# Fitting a minibinder to NIF3

A proline, flanked by a histidine and a tyrosine, sits in a loop just past the end of a helix in our target, the NGG1p interacting factor NIF3 from an unclassified Micavibrio. That loop, that helix and a second helix form most of the site for a 63-residue minibinder.

The target, possibly one domain of the full protein: MQLVECYRIVTFVPNRDLEALVKAVCDSGLLDYGHYGDVLWFSSEGTGQFKPLSGANPAIGSVGQRERVAENRIEFSIVKDEAKLDELLKVVTTAHPYEEPAIHISNTRETRSAVQ

The starting binder: GAEAAFKYYRRELFDLYNDGRIEEALALVEEYEESGELAALEDPDYKHLALTLARKVRRKAAQ

In silico complex, binder last:
């Protein structure tokens, strides 16, 4: 069993935009997991919550008002490579329906079968 | 075919948008919409993405 250094990427998207975002991310060709391509996980619908603060210019909701939005969680990994991360983030930020989507990036390790 | 045209368009648009070249991105959106390629695009997810991209570029251009 080998361990590979990766970035784990998480974002959240409204259900109506889920399949389009998934397709854009998969088309990058960066979502391999061993011998499988286009490897991605997404949830059923959950609820995102936020409250715009003083100085916000919210597209949704009002300053000081807590908002809840139906969203799906999406997560996937890419190899730990800065150029590939930059390429992937351009895809996600542009294809995402929000102008400033939450995108969480963690360092992680993933298992691979031992190579002969 | 229409999917290949869309993927080429999308790649150019991603680069322009992320580089902050919004007026050029808008011109590219308008060219694509006038070309008839969007109407020929059959995949509903690619159509949805094309509409999302056009909206985001136009909103950015209006800022």
């Amino acid at each position: 069993m080998q361990l590979v250094e990766c970035y784990r990427i998480v974002t959240f998207v409204p259900n109506r935009d889920l399949e389009a975002l998934v397709k854009a991310v998969c088309d990058s060709g960066l979502l391999d997991y061993g011998h499988y391509g286009d490897v991605l996980w997404f949830s059923s619908e959950g609820t995102g919550q936020f409250k715009p603060l003083s100085g916000a210019n919210p597209a949704i909701g009002s300053v000081g008002q807590r908002e809840r939005v139906a969203e799906n969680r999406i997560e996937f990994s890419i190899v730990k490579d800065e150029a590939k991360l930059d390429e992937l983030l351009k895809v996600v930020t542009t294809a995402h329906p929000y102008e400033e989507p939450a995108i969480h990036i963690s360092n992680t390790r993933e298992t691979r079968s031992a190579v002969q | 075919g229409a999917e290949a045209a869309f993927k080429y368009y999308r790649r150019e648009l991603f680069d322009l948008y992320n580089d902050g070249r919004i007026e050029e991105a808008l011109a590219l959106v308008e060219e694509y919409e006038e070309s008839g390629e969007l109407a020929a695009l059959e995949d509903p997810d690619y159509k949805h993405l094309a509409l999302t991209l056009a909206r985001k570029v136009r909103r950015k251009a209006a800022q």

Every structure and binding verdict here comes from computation rather than experiment. The binder meets the target with helix 1, helix 3 and the loop leading into helix 3. Each step mutates the reference, meaning the best design so far, and is compared with it.

## K56A

The binder's K56, in helix 3, hydrogen-bonds to the backbone of the target's T93, T94, H96 and Y98. Does K56A reduce affinity?

Yes, predicted affinity drops sharply, and the variant has no reliable pose. The lysine probably caps the end of the target helix, where backbone carbonyls welcome a positive charge. Alanine cannot reach them.

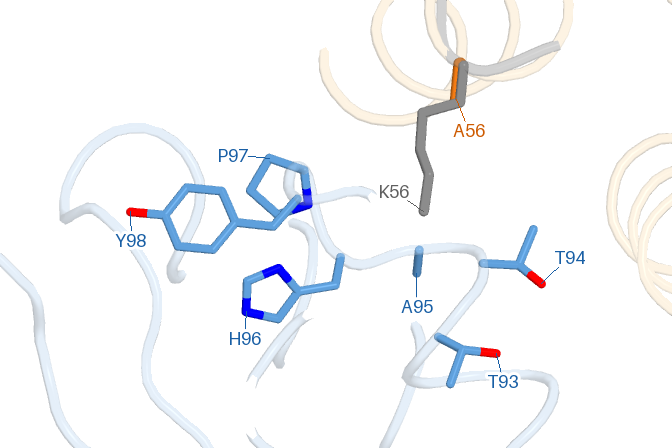
K56A, laid onto the reference pose, by target T93 through Y98, with the old side chain gray, the new one orange and target residues blue. The close-ups each come from a single predicted structure, whose polar contacts are dashed; the text goes by what most predictions agree on, which may be fewer bonds.

## R10Q

In binder helix 1, R10 rests against the target's D27 and forms a salt bridge with it. Would binding be better or worse after R10Q?

Neither; it is predicted to be similar, so R10 stays. Q10 makes no lasting contact, and the binder's H48 loses its bond to the backbone of target R16. The salt bridge seems dispensable.

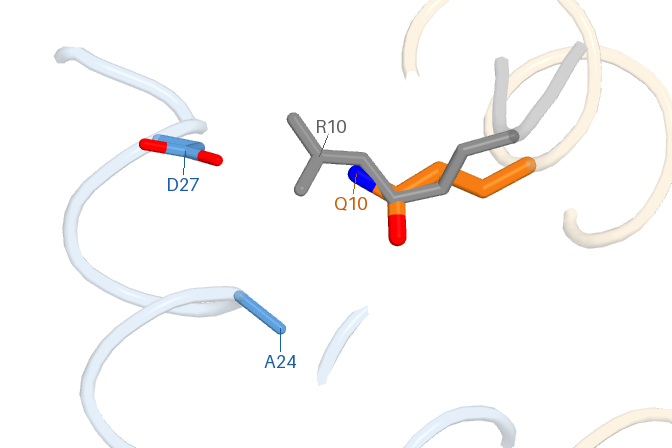
R10Q beside target A24 and D27.

## L49V

The binder's L49, in helix 3, packs against the target's A95. Does L49V leave binding better or worse than in the reference?

Far worse, by prediction, with no trustworthy pose. Valine is shorter and branches close to the backbone, so it may both fall short of the target and weaken its own helix.

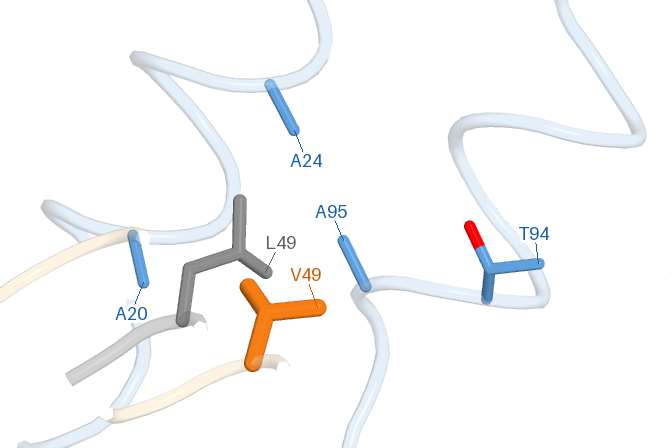
L49V among target A20, A24, T94 and A95.

## R10L

This step puts leucine in place of the binder arginine that pairs with target D27. Does binding rise after R10L?

No, it is predicted to fall. L10 has no persistent contact with the target. Glutamine lost the same salt bridge without penalty, so the cost may come from putting a greasy side chain in an exposed, polar spot.

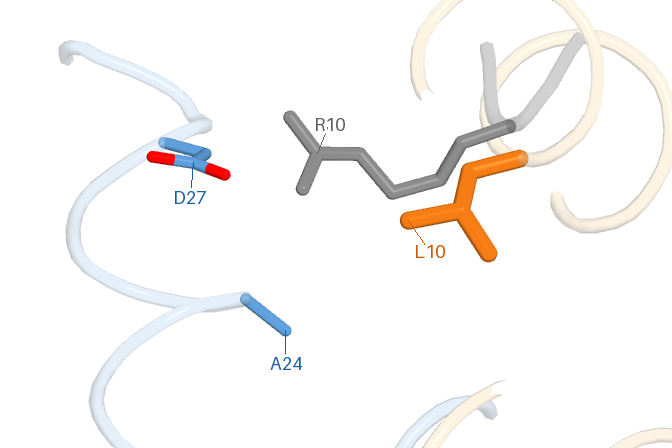
R10L beside target A24 and D27.

## D45Q

Early in helix 3, the binder's D45 packs against target E19 and K23, forming a salt bridge with the lysine despite the glutamate's like charge. What happens to binding with D45Q?

It likely goes down in the model. Q45 touches E19, A20 and K23 and bonds to the A20 backbone, while binder L49 gains A20 and A24. But the salt bridge goes, as do some helix 1 contacts from R10, Y17 and N18. These losses apparently outweigh relief from the repulsion.

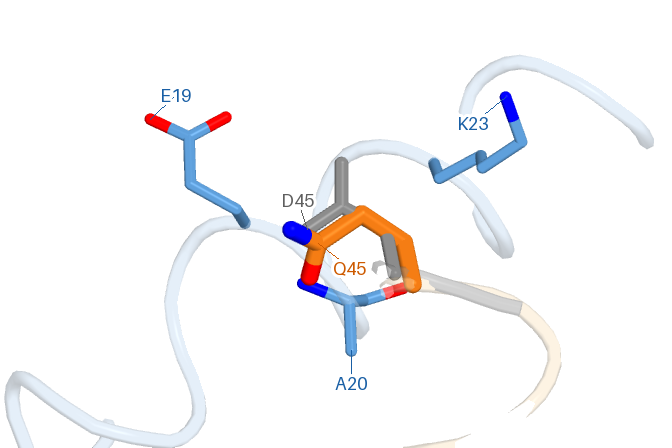
D45Q with target E19, A20 and K23.

## K56L

Leucine now replaces the binder lysine that bonds to the target backbone around H96. Is it true that K56L boosts affinity?

False; predicted affinity plunges, and no dependable pose emerges. Leucine offers more bulk than alanine but no hydrogen-bond donor, which suggests that filling space is not enough.

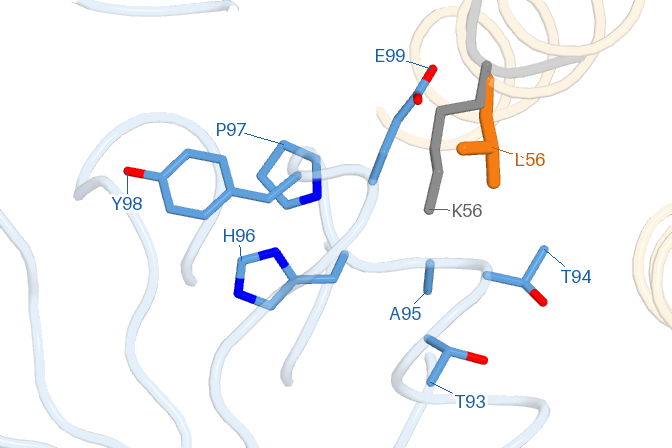
K56L, laid onto the reference pose, by target T93 through E99.

## K56R

Arginine keeps the positive charge that the binder's K56 brings to those backbone groups. Does K56R reduce affinity?

Yes, the predicted loss is large, and the pose is again uncertain. Charge alone seems insufficient: arginine's broad, flat tip may not fit where lysine's compact amino group does.

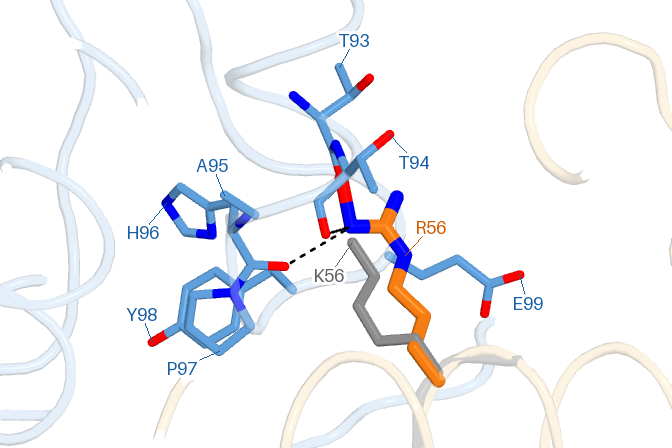
K56R by target T93 through E99.

## Y17H

The binder's Y17, in helix 1, packs on the target's T94. Would binding be better or worse after Y17H?

Worse, the prediction suggests. H17 only grazes T94, and neighboring binder N18 loses its bonds to T93 and the K90 backbone. The smaller, more polar ring probably covers the threonine less well.

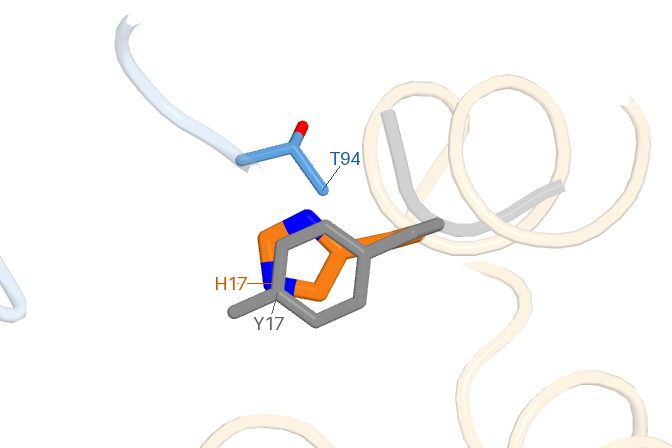
Y17H next to target T94.

## K56E

This step reverses the charge of the binder's K56, the hydrogen-bond donor to the end of the target helix. Does K56E leave binding better or worse?

Much worse, as modelled, and without a credible pose. Glutamate cannot donate to backbone carbonyls, and they probably repel its negative charge.

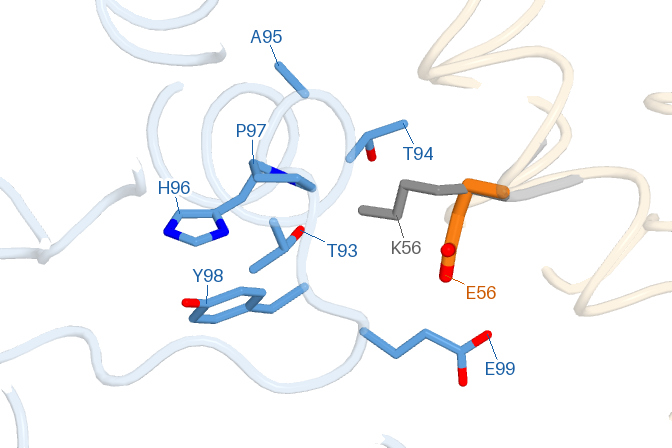
K56E, laid onto the reference pose, by target T93 through E99.

## F14Y

In helix 1, the binder's F14 lies against target V91 and T94. Does binding rise after F14Y?

Yes, it is predicted to rise, and this variant becomes the reference. Y14 packs on the same residues, so the contacts do not explain the gain. Its hydroxyl may suit the partly polar surroundings while the ring preserves the packing.

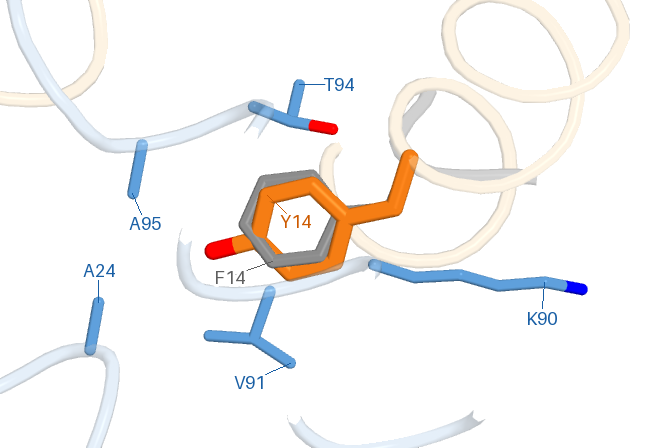
F14Y with target A24, K90, V91, T94 and A95.

## D45L

Leucine replaces the binder's D45, which sits near target E19 and pairs with K23. What happens to binding in the D45L variant?

It is expected to go down. L45 packs on E19, A20 and K23, and binder L49 picks up A24. As with glutamine, extra packing does not seem to repay the lost salt bridge.

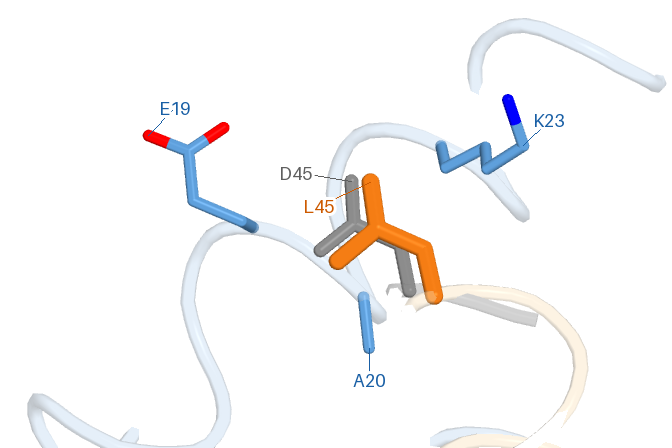
D45L with target E19, A20 and K23.

## R59Q

Late in helix 3, the binder's R59 now hydrogen-bonds to target N57 and the P58 backbone and forms a salt bridge with E99. Is it true that R59Q boosts affinity?

True, predicted affinity goes up, and R59Q joins F14Y in the reference. Q59 has no stable target contact, while binder L49 gains A24. Releasing this edge may let helix 3 settle better, though the contacts alone do not settle the cause.

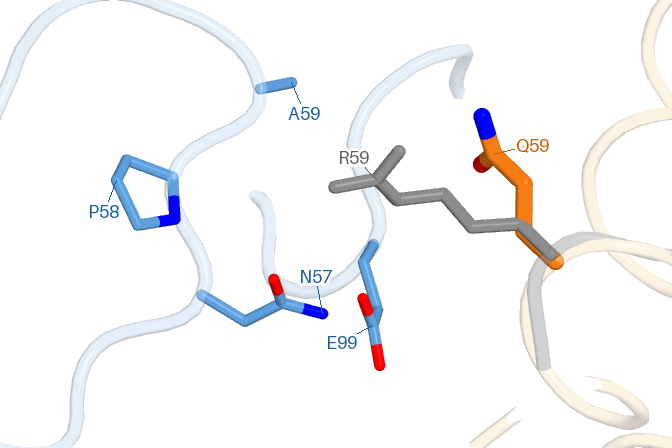
R59Q near target N57, P58, A59 and E99.

## D15F+H48F

The binder's D15, in helix 1, forms a salt bridge with target K90. Its H48, in helix 3, bonds to target D17 and the R16 backbone and packs on D17 and A20. Does D15F+H48F reduce affinity?

Yes, by a wide predicted margin. F15 just brushes K90, F48 packs on R16 and D17 without hydrogen bonds, and binder L49 loses A24. Both mutations remove polar interactions, so neither can be blamed alone.

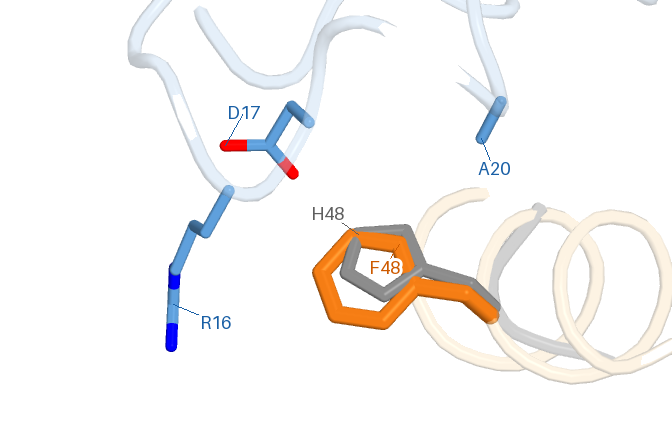
H48F with target R16, D17 and A20.

## D43Q

From the loop before helix 3, the binder's D43 forms a salt bridge with target K23. Would binding be better or worse after D43Q?

Far worse, according to the prediction. Q43 merely packs on K23. Binder D45 also loses its salt bridge to that lysine, and H48 its bond to the R16 backbone, so D43 may help position this whole stretch.

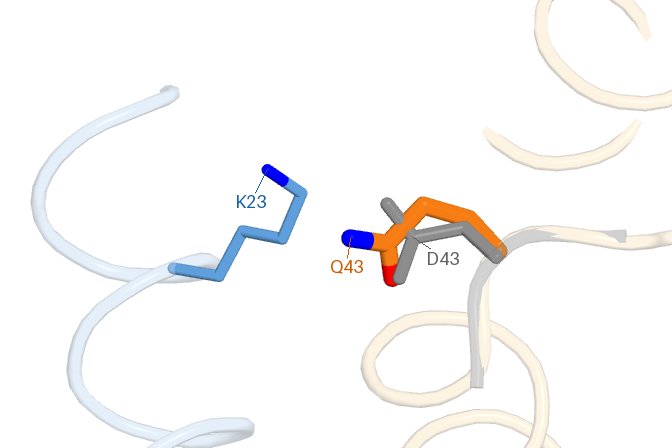
D43Q beside target K23.

## H48R

Here the binder's H48, which bonds to target D17 and the R16 backbone, changes on its own. Does H48R leave binding better or worse?

Worse, in the model. R48 keeps the backbone bond, packs on R16 and A20 and forms a salt bridge with D17. It also brings a positive charge close to R16, which may cancel the benefit.

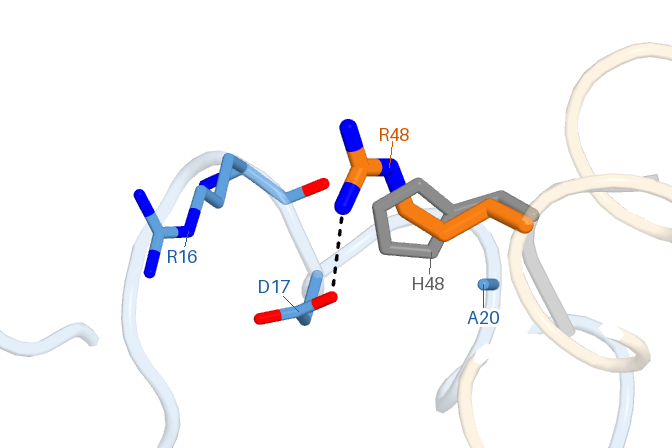
H48R with target R16, D17 and A20.

## K7R+N18G

Both positions lie in binder helix 1. K7 has no regular target contact, whereas N18 packs on target K90 and bonds to its backbone, T93 and T94. Does binding rise after K7R+N18G?

Yes, predicted binding rises, and both mutations enter the reference. R7 still has no lasting contact, and G18 only skims K90 and T94. However, binder D19 gains a salt bridge with K90, and binder L53 now packs on A95. Removing the asparagine may allow a closer fit, but this step cannot separate the two mutations.

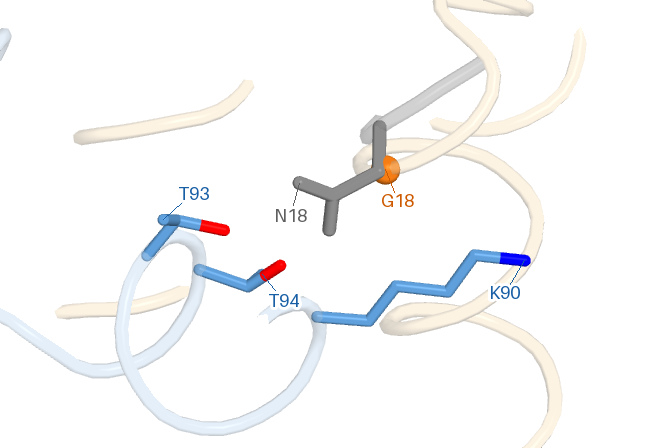
N18G near target K90, T93 and T94.

## D43L

Leucine takes the place of the binder's loop residue D43, a salt-bridge partner of target K23. What happens to binding with D43L?

It likely goes down, as computed. L43 hardly reaches K23, and the D45 salt bridge and H48 backbone bond disappear, just as with glutamine. Both results point to a need for negative charge, although the contacts do not show why leucine costs less.

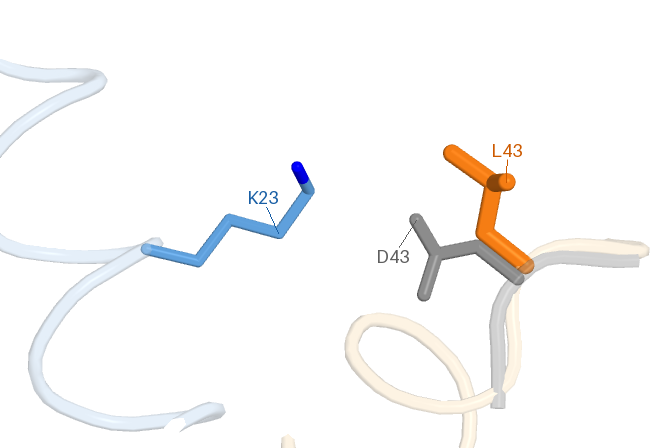
D43L beside target K23.

## L49V in the updated reference

The binder's L49 now packs on target A24 as well as A95. Is it true that L49V boosts affinity in this setting?

False; predicted affinity falls steeply, and once more no convincing pose appears. Leucine's reach probably matters for spanning alanines on the two target helices.

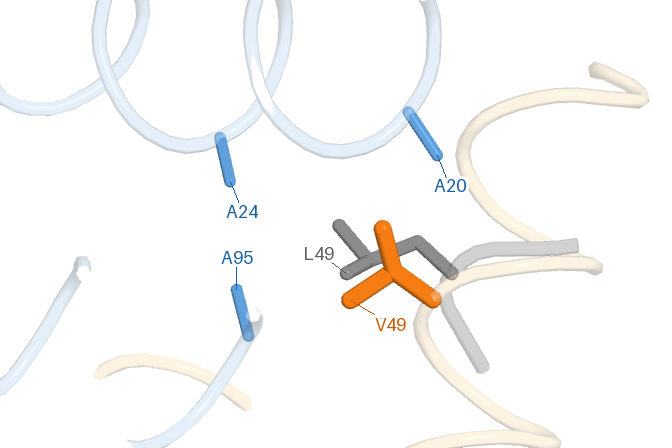
L49V among target A20, A24 and A95.

## Y14F+T52I

The binder's Y14 now packs on target K90, V91 and T94, while T52, in helix 3, rests on the loop proline P97. Does Y14F+T52I reduce affinity?

Yes, the predicted drop is large. F14 trades K90 for A95, and I52 leaves P97 for the target's D17. Binder R10 gains packing on D27, but the binder loses D15's salt bridge to K90, H48's packing on D17 and L53's on A95. The earlier gain from F14Y suggests that reversing it contributes; T52I's share is unknown.

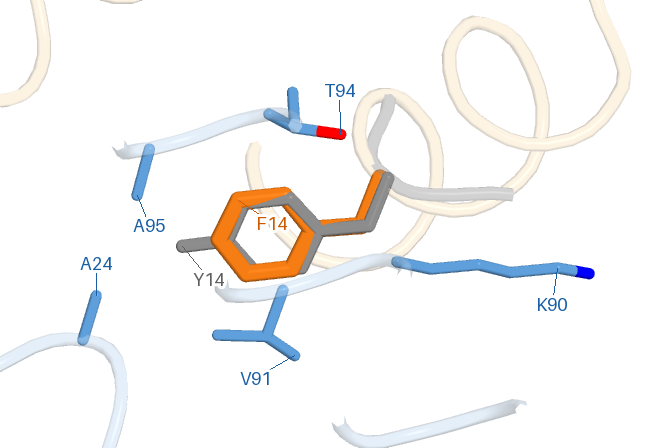
Y14F with target A24, K90, V91, T94 and A95.

## What this target wants

The best design carries K7R+F14Y+N18G+R59Q. It has a confidently modelled interface and is predicted to bind far better than the starting binder.

Its sequence: GAEAAFRYYRRELYDLYGDGRIEEALALVEEYEESGELAALEDPDYKHLALTLARKVRQKAAQ

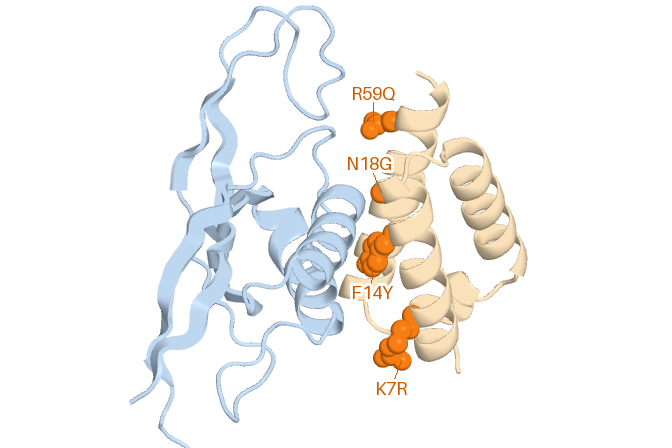
The whole final complex, with the target pale blue, the binder pale orange and side chains that differ from the start as orange spheres.

Above all, the predictions favor lysine at binder position 56, bonding to the target backbone around the P97 loop, and leucine at 49, spanning target A24 and A95. Every replacement tried at either position, even a conservative one, leaves the pose in doubt.

They also favor aspartates at binder positions 43 and 45 facing target K23, histidine at 48 beside R16 and D17, and tyrosines at 14 and 17 over T94. Binder D15 and D19 pair with K90, and Y46, T52, L53 and R55 add contacts, but none of these is tested alone.

The edges allow more freedom. Binder position 10 accepts arginine or glutamine, position 59 does better with glutamine than arginine, and glycine at 18 is favored alongside R7. The predictions argue against neutralizing the aspartates around K23, putting arginine next to target R16, or trading the interface's polar side chains for hydrophobic ones.